Fitting a nanobody to nicotinamide N-methyltransferase

How can a binder grip a surface where greasy side chains lie among charged ones? On this nicotinamide N-methyltransferase from Hyloidea, helices mix hydrophobic residues with lysine and arginine, while a neighbouring strand and loop carry glutamates. Every structure and binding verdict here comes from computation, and none from experiment.

The target sequence: MDSCLKLHYPSHEINTRMLLQDYFSQHVPYSIFKESTINMMRCCYKVFSSGLVTGDTLIDISLGPIIVHLLSVGEFFKEISILKFNDAPIKELELWKNKDPEAFDWTHTLKLFMELKGISRDGWQDAEEMLRGKVKHIVKCDFSKTNPTQPFALPRADCVTCMWGLEMISRDHEEFRATLRKISNLIRLGGHLLIYADINATYFKVGEDKYHLLNLDDDFLRKTLIDAGFAIVQYENLEREACTDRLDHEQKAFVVARKVMET

The starting nanobody: EVQLVESGGGVVQPGGSLRLSCAASGSIEGLDLMAWYRQAPGKQRELVALINIFGDTRSADSVKGRFTISRVNAKDTVYLQMNSLRPEDTALYYCYMRNLEGFDQTKYWGQGTLVTVSS

Backbone model:
Amino acid sequence: MDSCLKLHYPSHEINTRMLLQDYFSQHVPYSIFKESTINMMRCCYKVFSSGLVTGDTLIDISLGPIIVHLLSVGEFFKEISILKFNDAPIKELELWKNKDPEAFDWTHTLKLFMELKGISRDGWQDAEEMLRGKVKHIVKCDFSKTNPTQPFALPRADCVTCMWGLEMISRDHEEFRATLRKISNLIRLGGHLLIYADINATYFKVGEDKYHLLNLDDDFLRKTLIDAGFAIVQYENLEREACTDRLDHEQKAFVVARKVMET
Amino acid sequence: EVQLVESGGGVVQPGGSLRLSCAASGSIEGLDLMAWYRQAPGKQRELVALINIFGDTRSADSVKGRFTISRVNAKDTVYLQMNSLRPEDTALYYCYMRNLEGFDQTKYWGQGTLVTVSS
């Protein structure tokens, strides 16, 4: 039943509203929200605010229509291009960018971000508008193609973020390796790759639907990054706090890698 | 200077029970997580169980169903009830507490309390 019934993203689309409701809404249990939102915001903000990673341009290659990590990016980068594997998350992000009343309401997350920065929650609208102004492109991405964003050509970026993208779209470890090499080509020499990924996981659920995750361990992730021309600057293991049957990860990893070699 | 003070360790026979407790010497602003870790001789420190400020818990597979973590809401105090103890549970048990203030966090560790399970 379980292994035969796993869906494979992006071949089977994810219900984007249900993904947001299950993992990112204000009604989600804290133990899930801690990992989906708070940890990701903290990891990203500390990297950018400390000056460890700097630049003008960023390409985001993350699961779903999430903006939680981009709140930090918008403060420190000038241009953001968002790449998605399917049309549904693009549509949701366009609703958000255009201030459509049907868009998902990020107010709770924005207020929390301001609070975590030690600033009054009153500035959250300005933070959201700043981020909207920084998002220059929202485009479909297909890593089976030589140019993943064809016919659109993206210049190499100073930074790429991959928050739960790769383990979801990769059917096996060889496909993961191939995709990572293509992501490396989106980054300038000396630029950075940030990854937030599930470790030793096999699935995640959205509503009643169970999706495949490629099983990654720390050793595989480290070796694959090195083989793709990266030096690991920071590798942080995050203990699983999530109390739910929706997920089976043992830990999460947040990784900062610098591109030191063309491959 | 907040310190974590553990108690309740000792020697017990297989199948026995122990209750570990840990209290902070002072108030920890922004306390968000409390946990127990353990380290057996020659092994790395590993998570045993954690509890957040809302009472959500998670335990390592090796102790699931046997160990229960709990907390006292009005105090920075955490407990570990250890039942059906096995020789492989022999380790130095560390109390852990973490605050979260903005994007910063501070981790507090106890000195450890020894649990020995021997026949």

Residues are numbered sequentially, without an antibody scheme. Mutations are always in the binder, and each mutant is built from and compared with the incumbent, the best design so far.

The binder's R58, in CDR2, rests against target R240 and hydrogen-bonds to its backbone. L33 in CDR1 grazes target E241, and G102 in CDR3 grazes target L116. Would L33F, R58H and G102F together help or hurt?

Prediction: Hurt, badly. No reliable pose emerges. Added bulk or the shorter reach of histidine could be responsible.

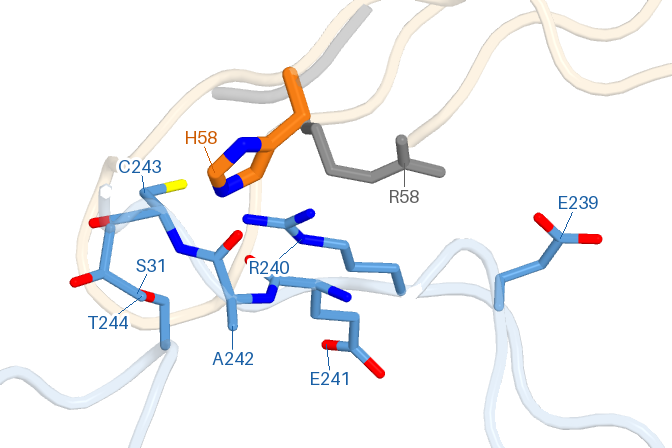
R58H overlaid on the incumbent's pose near target E239, R240 and E241, with the old side chain gray, the new one orange and the target blue. Dashes in these pictures mark polar contacts in a single prediction; the discussion ignores those that don't recur across predictions.

T57 in CDR2 only brushes target C243. Does T57S, paired with R58K at the R240 contact, bind less well than the incumbent?

Prediction: Yes, far less well. The model cannot place the mutant confidently. Lysine keeps arginine's charge, so charge alone seems insufficient, though T57S may share the blame.

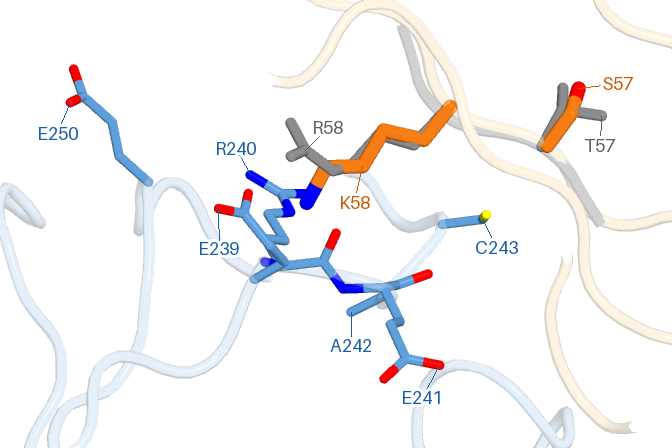
R58K and T57S overlaid on the incumbent's pose near target R240, E241 and C243.

In CDR3, R98 forms a salt bridge with target E241 but lies near the like-charged K34. F103 nestles among target M41, R42, Y45, F113, L116 and K117, with a backbone-to-backbone hydrogen bond to L116. What should we expect from R98K with F103L?

Prediction: Likely much impaired binding, with no dependable pose. Leucine may fill the helical pocket poorly, but its effect cannot be separated from the lysine's.

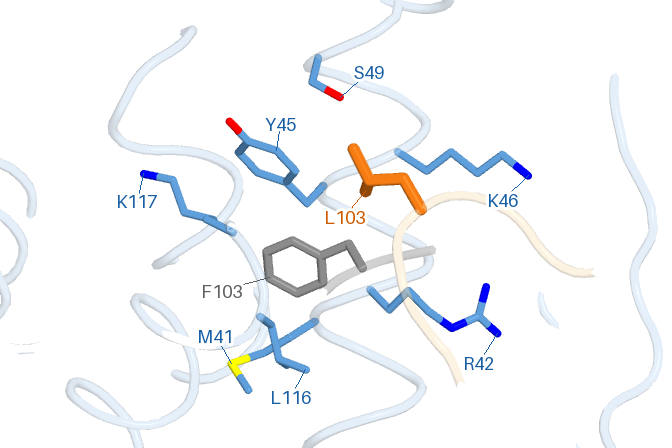
F103L beside target M41, R42, Y45 and L116.

Would F103Y alone, adding a hydroxyl to the ring in that pocket, make binding weaker or stronger?

Prediction: Much weaker, most likely. No convincing complex forms. This single change suggests that the pocket lacks room or a polar partner for the hydroxyl.

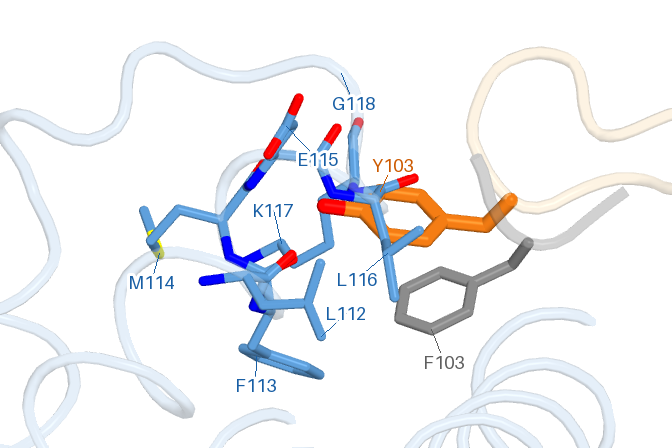
F103Y overlaid on the incumbent's pose near target F113, L116 and K117.

In CDR2, N52 skims target Y30 and S31, and F54 leans on Y30. D104 in CDR3 just reaches target K46. Would N52V, F54V and D104E help or hurt?

Prediction: Hurt, severely. The pose becomes uncertain. Branched valines might distort CDR2, but no single mutation can be blamed.

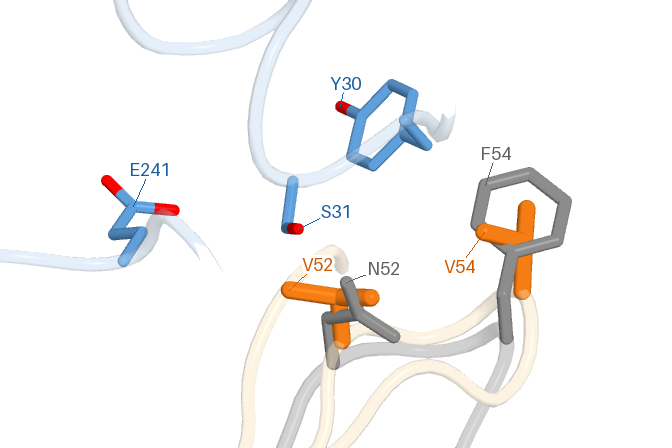
N52V and F54V near target Y30, S31 and E241.

L100 in CDR3 makes only glancing contact with target K34, I38 and R42. Does L100Q bind less well than the incumbent?

Prediction: No, it binds better, and becomes the incumbent. Q100 hydrogen-bonds to target K34, and binder D32 gains a salt bridge to the same lysine. An amide probably suits this charged neighbourhood better than a loosely packed leucine.

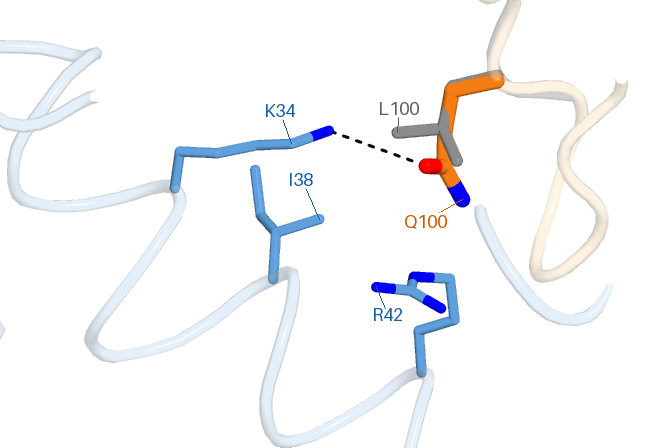
L100Q beside target K34, I38 and R42.

F54 lies against target Y30, and G102 sits at the edge of target L116. What outcome is expected for F54M with G102A?

Prediction: Likely far poorer binding. Both positions keep their contacts, and binder I53, Y96 and R98 gain new ones with target Y30 or E239. However, F103 loses its backbone bond to L116. Perhaps the adjacent glycine permits a backbone shape that alanine resists.

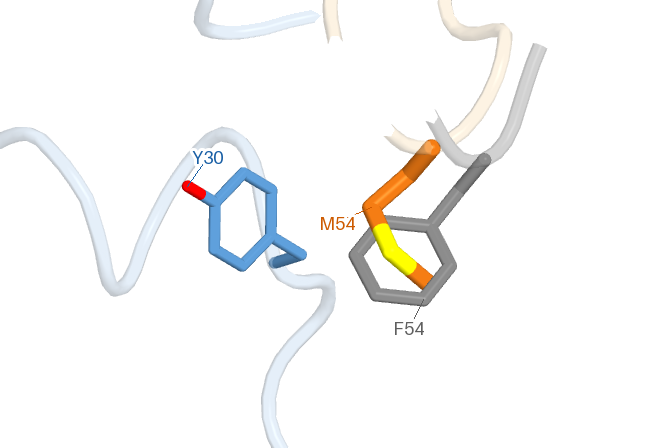
F54M beside target Y30.

Would F54Y and F103Y, putting hydroxyls at both the Y30 contact and the helical pocket, bind weaker or stronger?

Prediction: Weaker, most likely. The nanobody docks differently, with Y54 hydrogen-bonded to target Q26, and Y103 bonded to target D22 and lying against M18, Q21 and G207. Leaving the pocket fits the idea that tyrosine is unwelcome there.

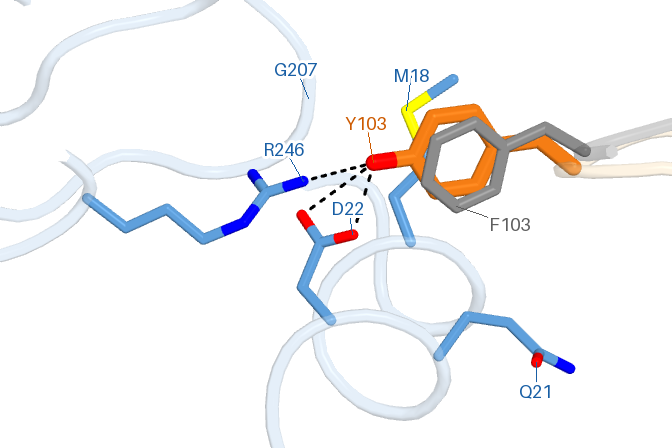
F103Y near target M18, Q21, D22 and G207, with the incumbent overlaid on the mutant's pose.

Would T57S, at the faint C243 contact, help or hurt when combined with F103L in the pocket?

Prediction: Hurt, greatly, leaving no trustworthy pose. Losing the well-packed ring is the likelier cause, although neither mutation is tested alone.

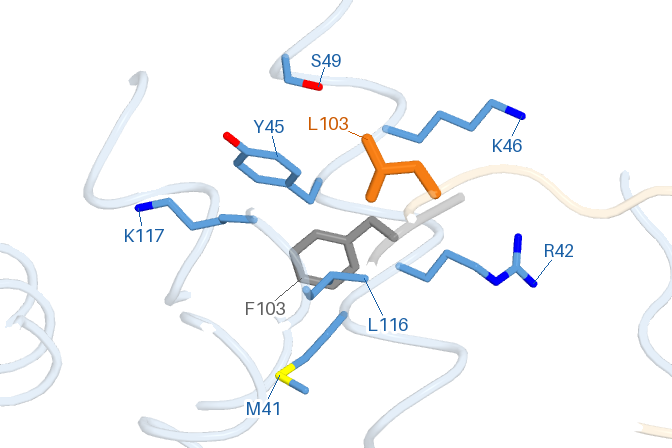
F103L among target M41, R42, Y45 and L116.

E101 in CDR3 has no stable partner on the target, while F54 rests on target Y30. Does F54E with E101V bind less well than the incumbent?

Prediction: No, it binds better, and both mutations join L100Q in the incumbent. E54 still lies against Y30, V101 remains unpartnered, and F103 extends its packing to target K46. Position 54 evidently needs no ring, but the contacts do not reveal which mutation helps.

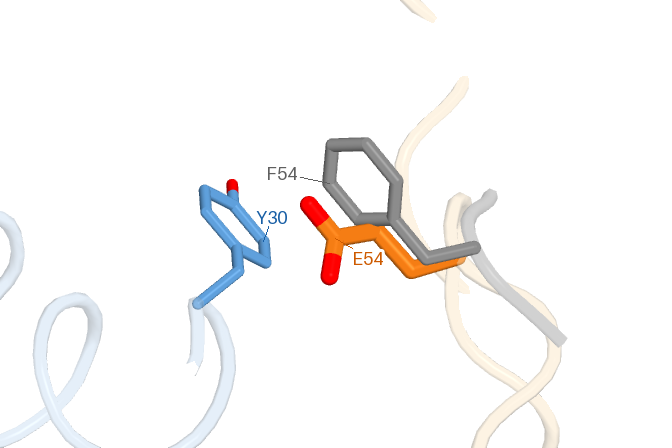
F54E beside target Y30.

In this incumbent, L33 presses on target E241, R98 pairs with E241 near K34, and D104 forms a salt bridge with target K46. What should L33I, R98H and D104E do?

Prediction: Likely comparable binding, so the incumbent stays. I33 preserves the packing, and H98 loses steady contact. E104 keeps the salt bridge and also packs against K46, while Q100 bonds to target R42. These gains, or relief of repulsion from K34, may offset the lost pairing with E241.

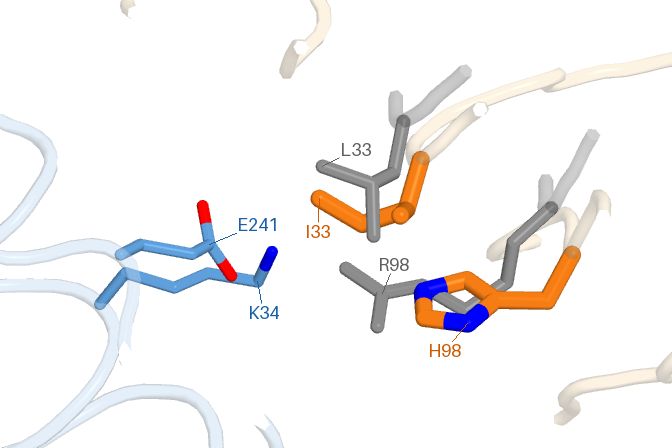
L33I and R98H near target K34 and E241.

I53 in CDR2 lies against target Y30, R58 holds the backbone of target R240, and D104 pairs with target K46. Would I53T, R58I and D104E bind weaker or stronger?

Prediction: Probably neither, and the incumbent remains. T53 lets go of Y30, I58 packs against target E241, and E104 retains the salt bridge. Binder L47 gains contact with target E239 and Q100 with K34, while F103 loses K46. Arginine at 58 thus appears replaceable in this setting.

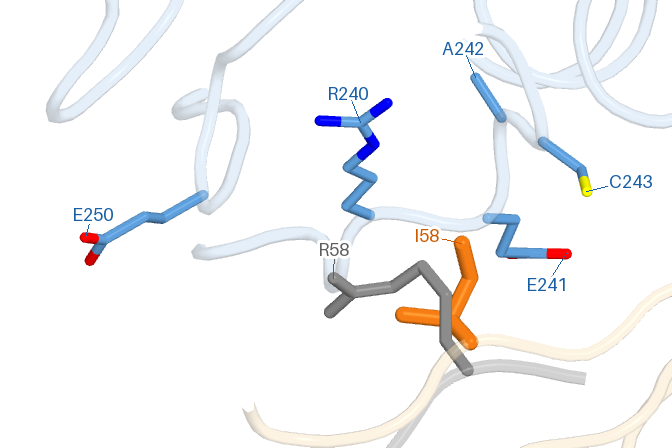
R58I near target R240, E241 and C243.

E29 and G30 in the binder's CDR1 make no lasting contact, whereas I53 touches target Y30. Would E29D, G30N and I53S help or hurt?

Prediction: Help, and all three are carried forward. D29 and N30 remain unpartnered, S53 only grazes Y30, and framework L47 settles against target E239. The contacts explain little, so an indirect effect on loop shape is possible.

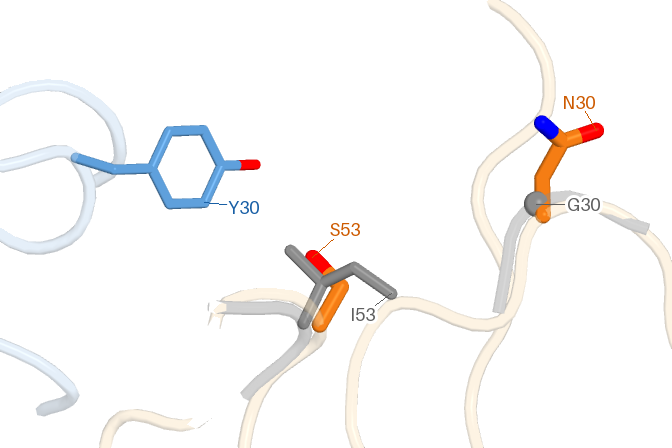
I53S and G30N, shown with target Y30.

T57 still brushes target C243. Does T57V bind less well than the incumbent?

Prediction: No, about as well, and the incumbent is kept. Valine makes the same faint contact, suggesting that threonine's hydroxyl contributes little.

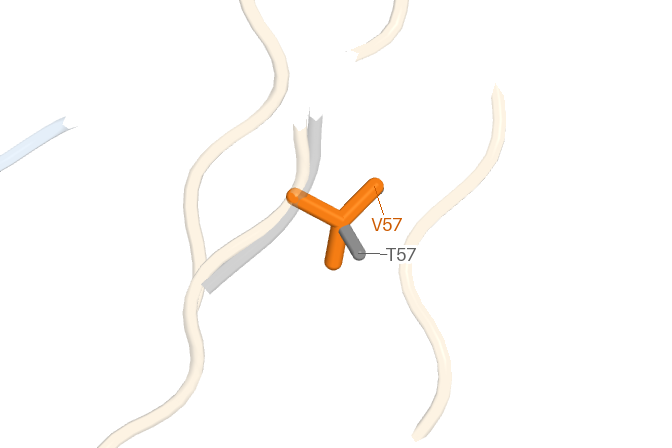
T57V, with no target residue close enough to draw.

L33 rests on target E241, G102 borders target L116, and F103 fills the pocket. What is expected from L33Y, G102V and F103M?

Prediction: Likely much impaired binding. Y33 spreads over target E239 to E241 and bonds to the R240 backbone, while V102 still only grazes L116. M103 keeps just R42, Y45 and L116, without the backbone bond. The pose shifts, separating binder Y37 and L47 from E239 and breaking N52's hydrogen bond to E241. The new tyrosine contacts apparently cannot repay these losses.

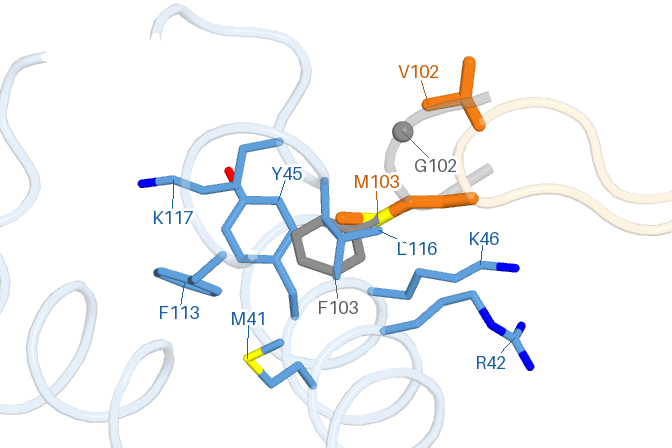
F103M and G102V near target R42, Y45 and L116.

The best design carries E29D, G30N, I53S, F54E, L100Q and E101V. It has a confidently modelled interface and is predicted to bind far better than the start.

Its sequence: EVQLVESGGGVVQPGGSLRLSCAASGSIDNLDLMAWYRQAPGKQRELVALINSEGDTRSADSVKGRFTISRVNAKDTVYLQMNSLRPEDTALYYCYMRNQVGFDQTKYWGQGTLVTVSS

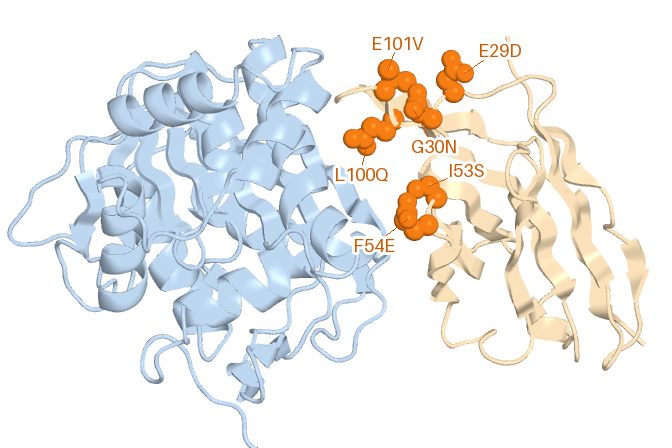
The final complex, with the target pale blue, the binder pale orange and side chains that differ from the start as orange spheres.

What does this target want? The predictions favor phenylalanine at binder position 103, packed among target M41, R42, Y45, K46, F113, L116 and K117 and bonded to the L116 backbone. Every mutant replacing it with tyrosine, leucine or methionine fares worse. So does every mutant enlarging G102, though always alongside other mutations.

Around that anchor, they favor acidic side chains at 32 and 104 for target K34 and K46, with Q105 against R42. Glutamine is preferred to leucine at 100, although its hydrogen bond is not consistently present. The target's E239 to E241 stretch takes hydrogen bonds from Y37 and N52, packing from L33, L47 and L50, and salt bridges from R58 and R98, though each arginine can be replaced in some combinations. Near target Y30, small or polar residues serve at 53 and 54. Above all, the predictions favor avoiding changes that disturb F103, even when they offer new contacts elsewhere.